The target is the small subunit of the NAD(P)H-dependent nitrite reductase from Pseudomonadota. Its binding site spans strands, a loop and helical segments, and mixes hydrophobic with charged side chains.

Target sequence: MMTGDWLDIGSVDQITPGNARTLPVLGGEEIAIFRTTSGDFHALVNRCPHKHGPLSQGIVHGGVVTCPLHNWNISLKTGEALGEDKGCVPVIPLKVDAGRIFLLRDAVIGKRAA

The binder is a nanobody (VHH), numbered sequentially along its chain, with this starting sequence: ELQLVESGGGLVQAGGSLTVSCAASGFTFDFLVSGWSRQAPGKERELVAYIDLDGSTDYEDTVKGRFTISRDNAKNTLYLQMNSLKPEDTAMYYCARQDYDTWNKIYWGQGTQVTVSG

At the outset, binder Gln98 hydrogen-bonds to the backbone of target Pro24 and Leu26, Trp103 lies against target Ile9 and Arg21, and Asp54 pairs with target Arg105. All structures are models, and every verdict on binding is a prediction from the modeled interface, not a measurement. Each trial mutates the parent sequence, meaning the best design so far.

Trial 1 makes Q98V, Y100P and I106L in CDR3, a predicted loss. No reliable pose emerges, but valine cannot form the hydrogen bonds of binder Gln98, and proline replaces a large ring resting on target Leu7, Leu23, Val108 and Ile109.

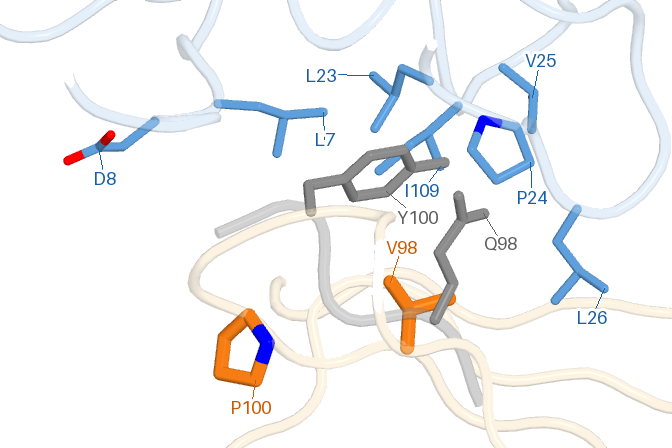
Y100P and Q98V overlaid on the parent pose near target Leu7, Pro24 and Leu26, with old side chains gray, new ones orange and target residues blue. Throughout, dashed lines are the polar contacts of just the one model drawn; the text follows the consensus of the predictions, so the two can differ.

Trial 2, combining Q98I, D101S and N104S, gives a poorer predicted binder. Its placement is also uncertain. Losing the amide of binder Gln98 is again a plausible cause, though the mutations are not separated.

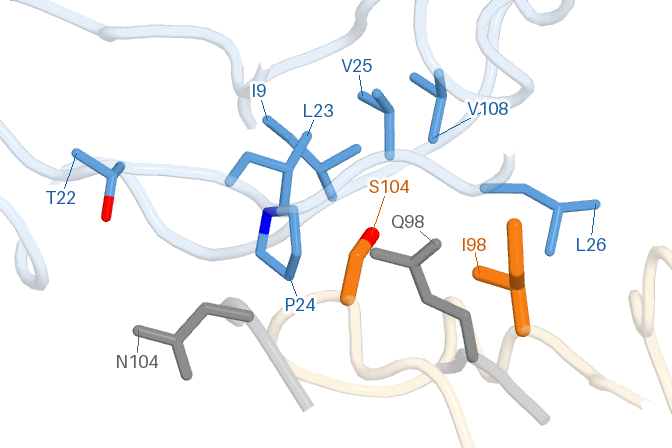
Q98I and N104S beside target Pro24, Val25 and Leu26.

In trial 3, the CDR2 mutations Y50I and D54W are predicted to be harmful. They remove a ring touching target Leu26 and Ile109 and the charge paired with target Arg105. Without a dependable pose, the new contacts are unknown.

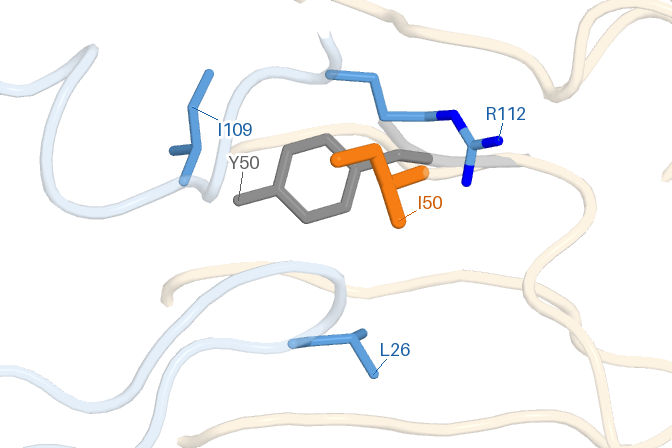
Y50I near target Leu26, Ile109 and Arg112.

Trial 4 introduces S56Y in CDR2, a predicted gain that is carried forward. The serine has no lasting contact, whereas tyrosine lies against target Arg105, a suitable partner for an aromatic ring. The pose also shifts: binder Asp52 replaces Asp54 in pairing with Arg105, Asp58 reaches target Lys111, and Tyr100 hydrogen-bonds to target Asp8. This rearrangement may supply part of the benefit.

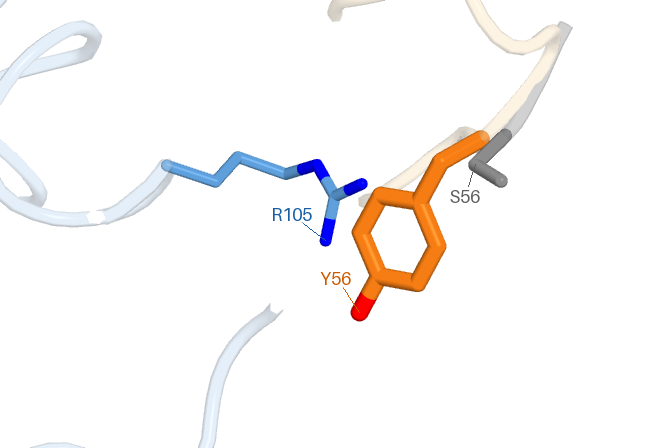
S56Y beside target Arg105, with the earlier binder overlaid on the new pose.

Trial 5 pairs L53I with T102D and yields a far better predicted binder, which becomes the parent sequence. In CDR2, Ile53 gives up the leucine's marginal contact with target Asp8, while Asp54 regains its salt bridge to target Arg105. In CDR3, Asp102 replaces an unengaged threonine and just reaches target Arg21. Charge complementarity may contribute, but these modest changes do not fully explain so large an effect.

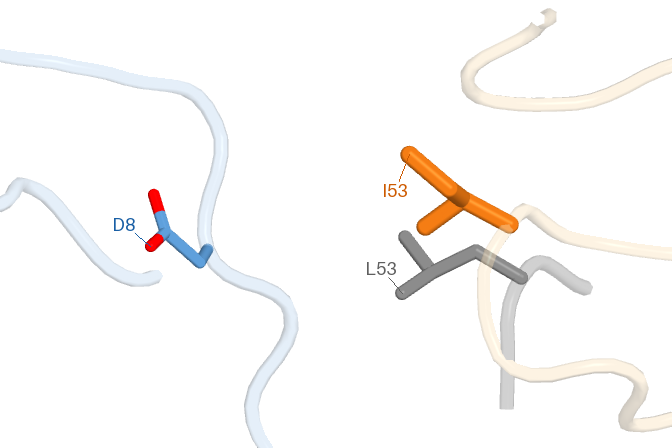
L53I near target Asp8.

In trial 6, D99P, D101S and N104S are together predicted to be helpful and are retained. None of the new CDR3 residues makes substantial contact, but binder Asp102 now forms a salt bridge with target Arg21. Removing neighboring negative charges, or stiffening the loop with proline, may favor that pairing. Both serines also appear in trial 2, which casts suspicion on Q98I there, although the background differs.

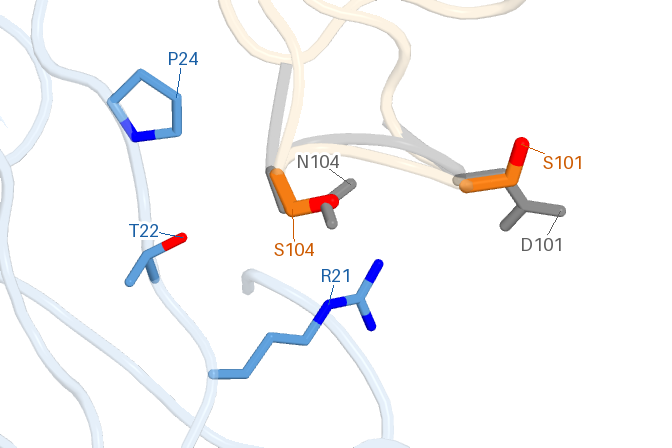
N104S and D101S near target Arg21, Thr22 and Pro24.

Trial 7 makes G35W, W103H and S104D, a large predicted loss. Binder Trp103 fits among target Ile9, Gln14, Arg21, Thr22, Leu23 and Ile33 and hydrogen-bonds to the Ile9 backbone. The smaller histidine bonds to Gln14 and Arg21 but loses that backbone bond and much of the packing. This probably outweighs the contacts of binder Trp35 with target Leu26 and of binder Asp104 with target Arg21.

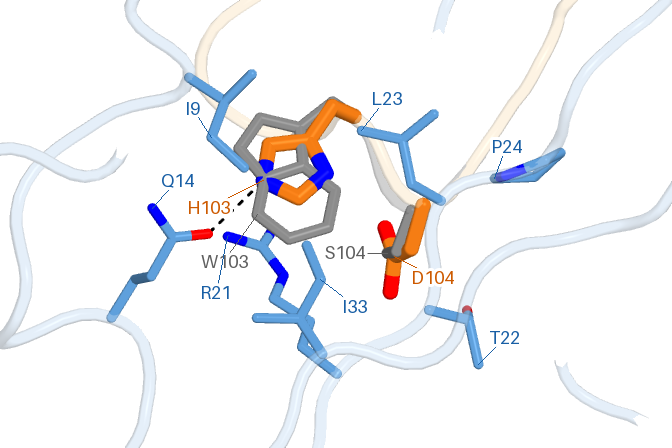
W103H and S104D among target Ile9, Gln14, Arg21 and Leu23.

Trial 8 combines L32F in CDR1 with D58T in CDR2 and is predicted to be very harmful. Phenylalanine extends the leucine's packing to target Leu7 and Leu23, but binder Tyr100 loses its hydrogen bonds to target Asp8, perhaps displaced by the added bulk. Threonine also forfeits the salt bridge to target Lys111, so either mutation could be responsible.

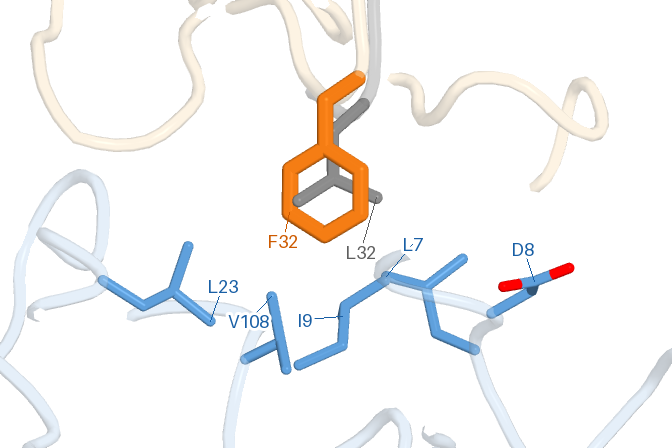
L32F among target Leu7, Ile9, Leu23 and Val108.

With Y100L, D102S and K105R, trial 9 produces a poorer predicted binder. In the parent sequence, Tyr100 hydrogen-bonds to the backbone of target Asp8 and Gly10 and to the side chains of target Asp8 and Arg100. Leucine keeps only the packing against target Ile9, and serine loses the salt bridge to target Arg21. Binder position 105 remains peripheral.

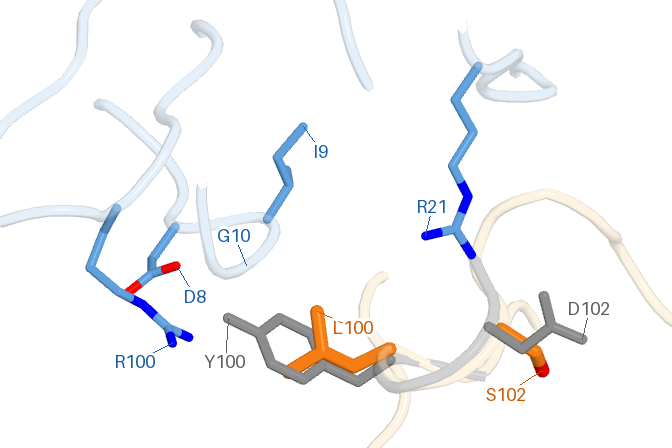
Y100L and D102S near target Asp8, Ile9, Arg21 and Arg100.

Trial 10 tests V33I in CDR1, which is predicted to be harmless but no improvement, so valine stays. Isoleucine keeps the contact with target Ile109 and adds target Leu26 and Val108. The salt bridge from binder Asp54 to target Arg105 disappears, possibly offsetting the extra packing.

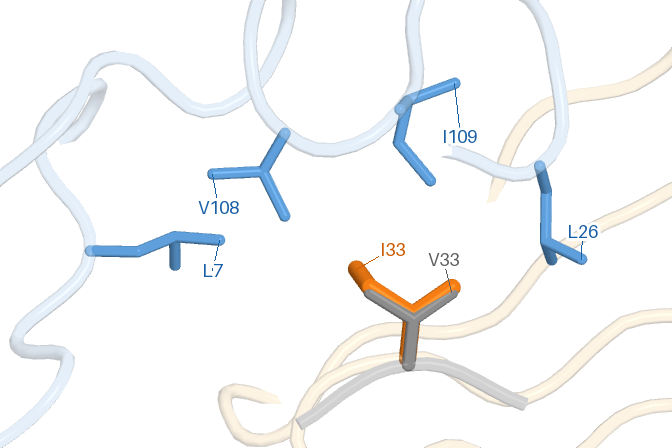
V33I beside target Leu26, Val108 and Ile109.

V33F and Y100L bring a predicted loss in trial 11. Phenylalanine leaves target Ile109 for Leu7, Leu23 and Val108, while leucine again lacks the tyrosine's hydrogen bonds. Binder Asp102 also loses its pairing with target Arg21, and new contacts elsewhere apparently fail to compensate.

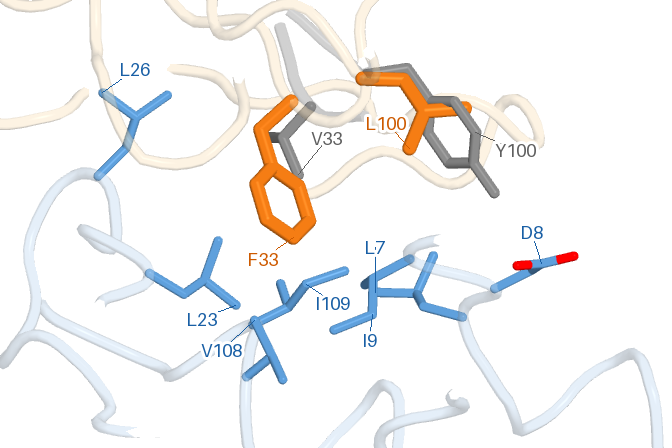
Y100L and V33F near target Asp8, Ile9, Leu23 and Val108.

Trial 12 makes Y100E and S101A, which are predicted to be harmful. Neither new residue holds a stable contact, and binder Leu32 comes away from target Ile9 and Val108. Glutamate lacks the ring and may be repelled by target Asp8, suggesting that polarity alone cannot replace tyrosine.

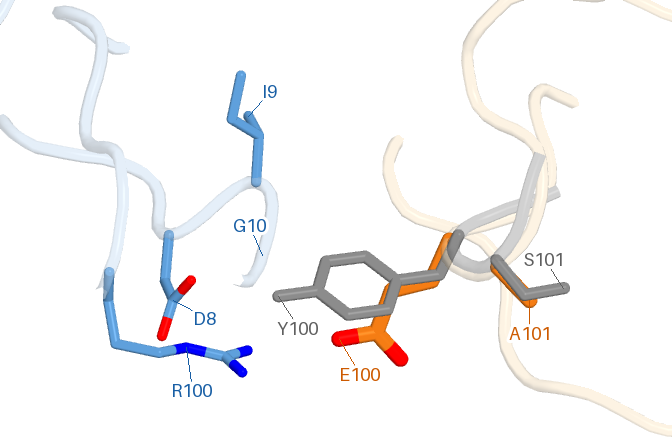
Y100E and S101A near target Asp8, Ile9, Gly10 and Arg100.

In trial 13, V33M and D54I give a far poorer predicted binder. Methionine still touches target Ile109, but isoleucine trades the salt bridge with target Arg105 for contact with target Met2. That bridge also vanishes in trial 10 without penalty, so it is unlikely to be the whole explanation. The movement of binder Leu32 off target Ile9 and Val108 may add to the cost.

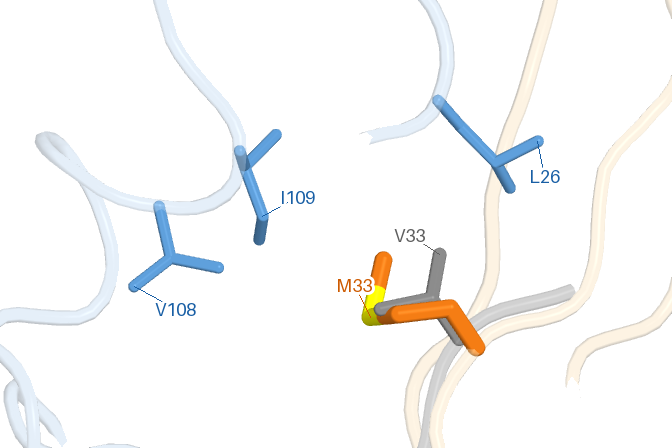
V33M beside target Leu26, Val108 and Ile109.

Trial 14 introduces Y56N, Y100I and S104G, a predicted loss. Asparagine still meets target Arg105, and glycine is as peripheral as the serine it replaces. The likelier causes are that isoleucine only grazes target Asp8 and Ile9, without hydrogen bonds, and that binder Asp102 loses its salt bridge.

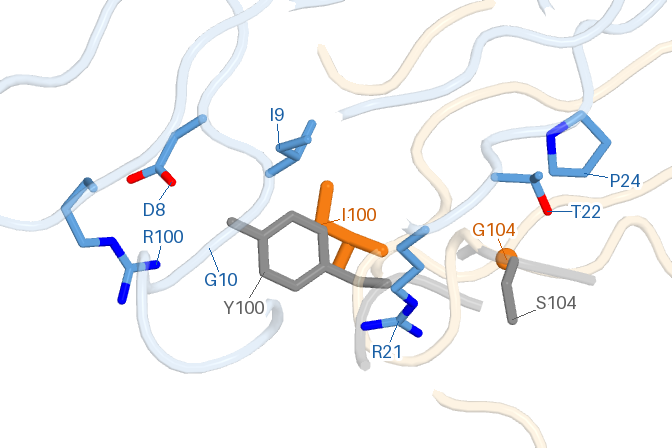
Y100I and S104G near target Asp8, Ile9, Arg21 and Pro24.

The Q98I and Y100R mutations of trial 15 are predicted to be harmful. Isoleucine touches target Pro24 but cannot bond to its backbone as glutamine does. The new arginine pairs with target Asp8, yet also sits close to the target's own Arg100, where repulsion may cancel the benefit.

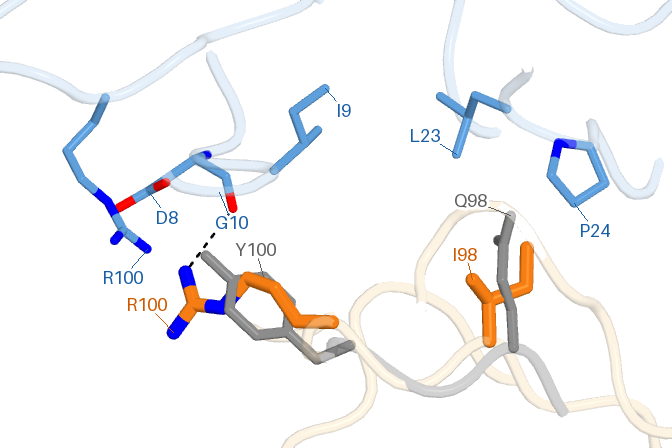
Y100R and Q98I near target Asp8, Pro24 and Arg100.

Trial 16 combines Q98E, P99V and S104N and gives a poorer predicted binder. Glutamate bonds to the backbone of target Leu26 and pairs with target Arg112, asparagine meets target Leu23 and Pro24, and position 99 stays unengaged. However, the pose shifts, and binder Leu32 and Val33 leave their earlier hydrophobic partners, which may cost more than the new contacts return.

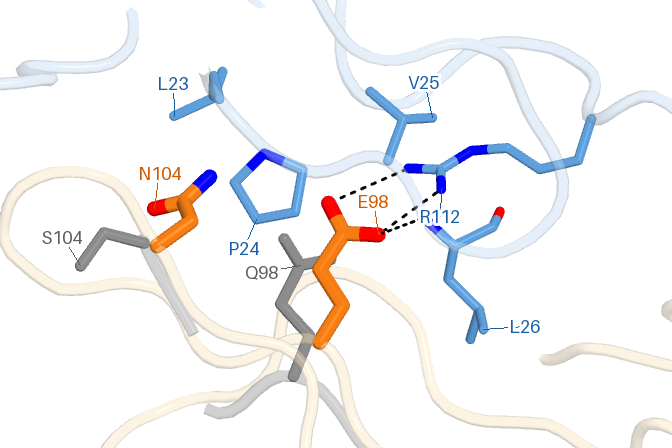
Q98E and S104N near target Pro24, Leu26 and Arg112, with the earlier binder overlaid on the new pose.

The best design is therefore that of trial 6, carrying L53I, S56Y, D99P, D101S, T102D and N104S. It is a far better predicted binder than the starting nanobody, and its interface is modeled with confidence.

Final sequence: ELQLVESGGGLVQAGGSLTVSCAASGFTFDFLVSGWSRQAPGKERELVAYIDIDGYTDYEDTVKGRFTISRDNAKNTLYLQMNSLKPEDTAMYYCARQPYSDWSKIYWGQGTQVTVSG

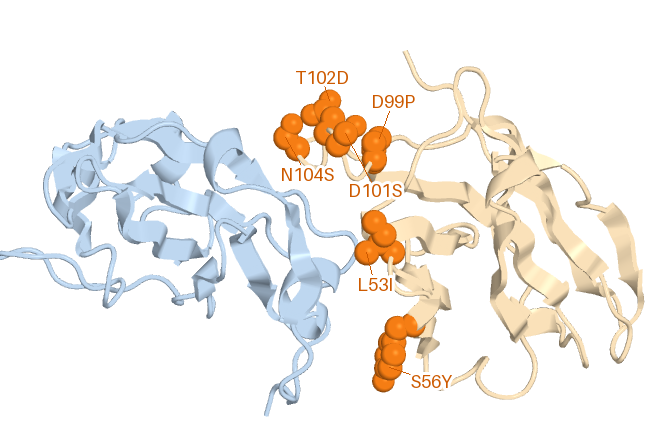
The final complex, with the target pale blue, the binder pale orange and side chains that differ from the start as orange spheres.

Against this target, the predictions favor a CDR3 built around two aromatic residues that both pack and form hydrogen bonds: Tyr100 at target Asp8 to Gly10, and Trp103 between target Ile9 and Arg21. They also favor Gln98 for bonding to the backbone of target Pro24. The target's basic residues are best met by binder aspartates, with Asp52 and Asp54 at Arg105, Asp58 at Lys111 and Asp102 at Arg21. Binder Tyr56, against target Arg105, is the only predicted gain traced to a single mutation; the other preferences are inferred from contacts and combined changes.

Moderate aliphatic side chains at binder positions 32 and 33 suit target Ile9, Val108 and Ile109, while binder Leu47, Ala96, Ile106 and Trp108 cover target Leu26. The predictions disfavor variants that replace binder Gln98 or Tyr100, shrink Trp103, remove the paired aspartates or put phenylalanine at position 32 or 33, even when those variants make new contacts.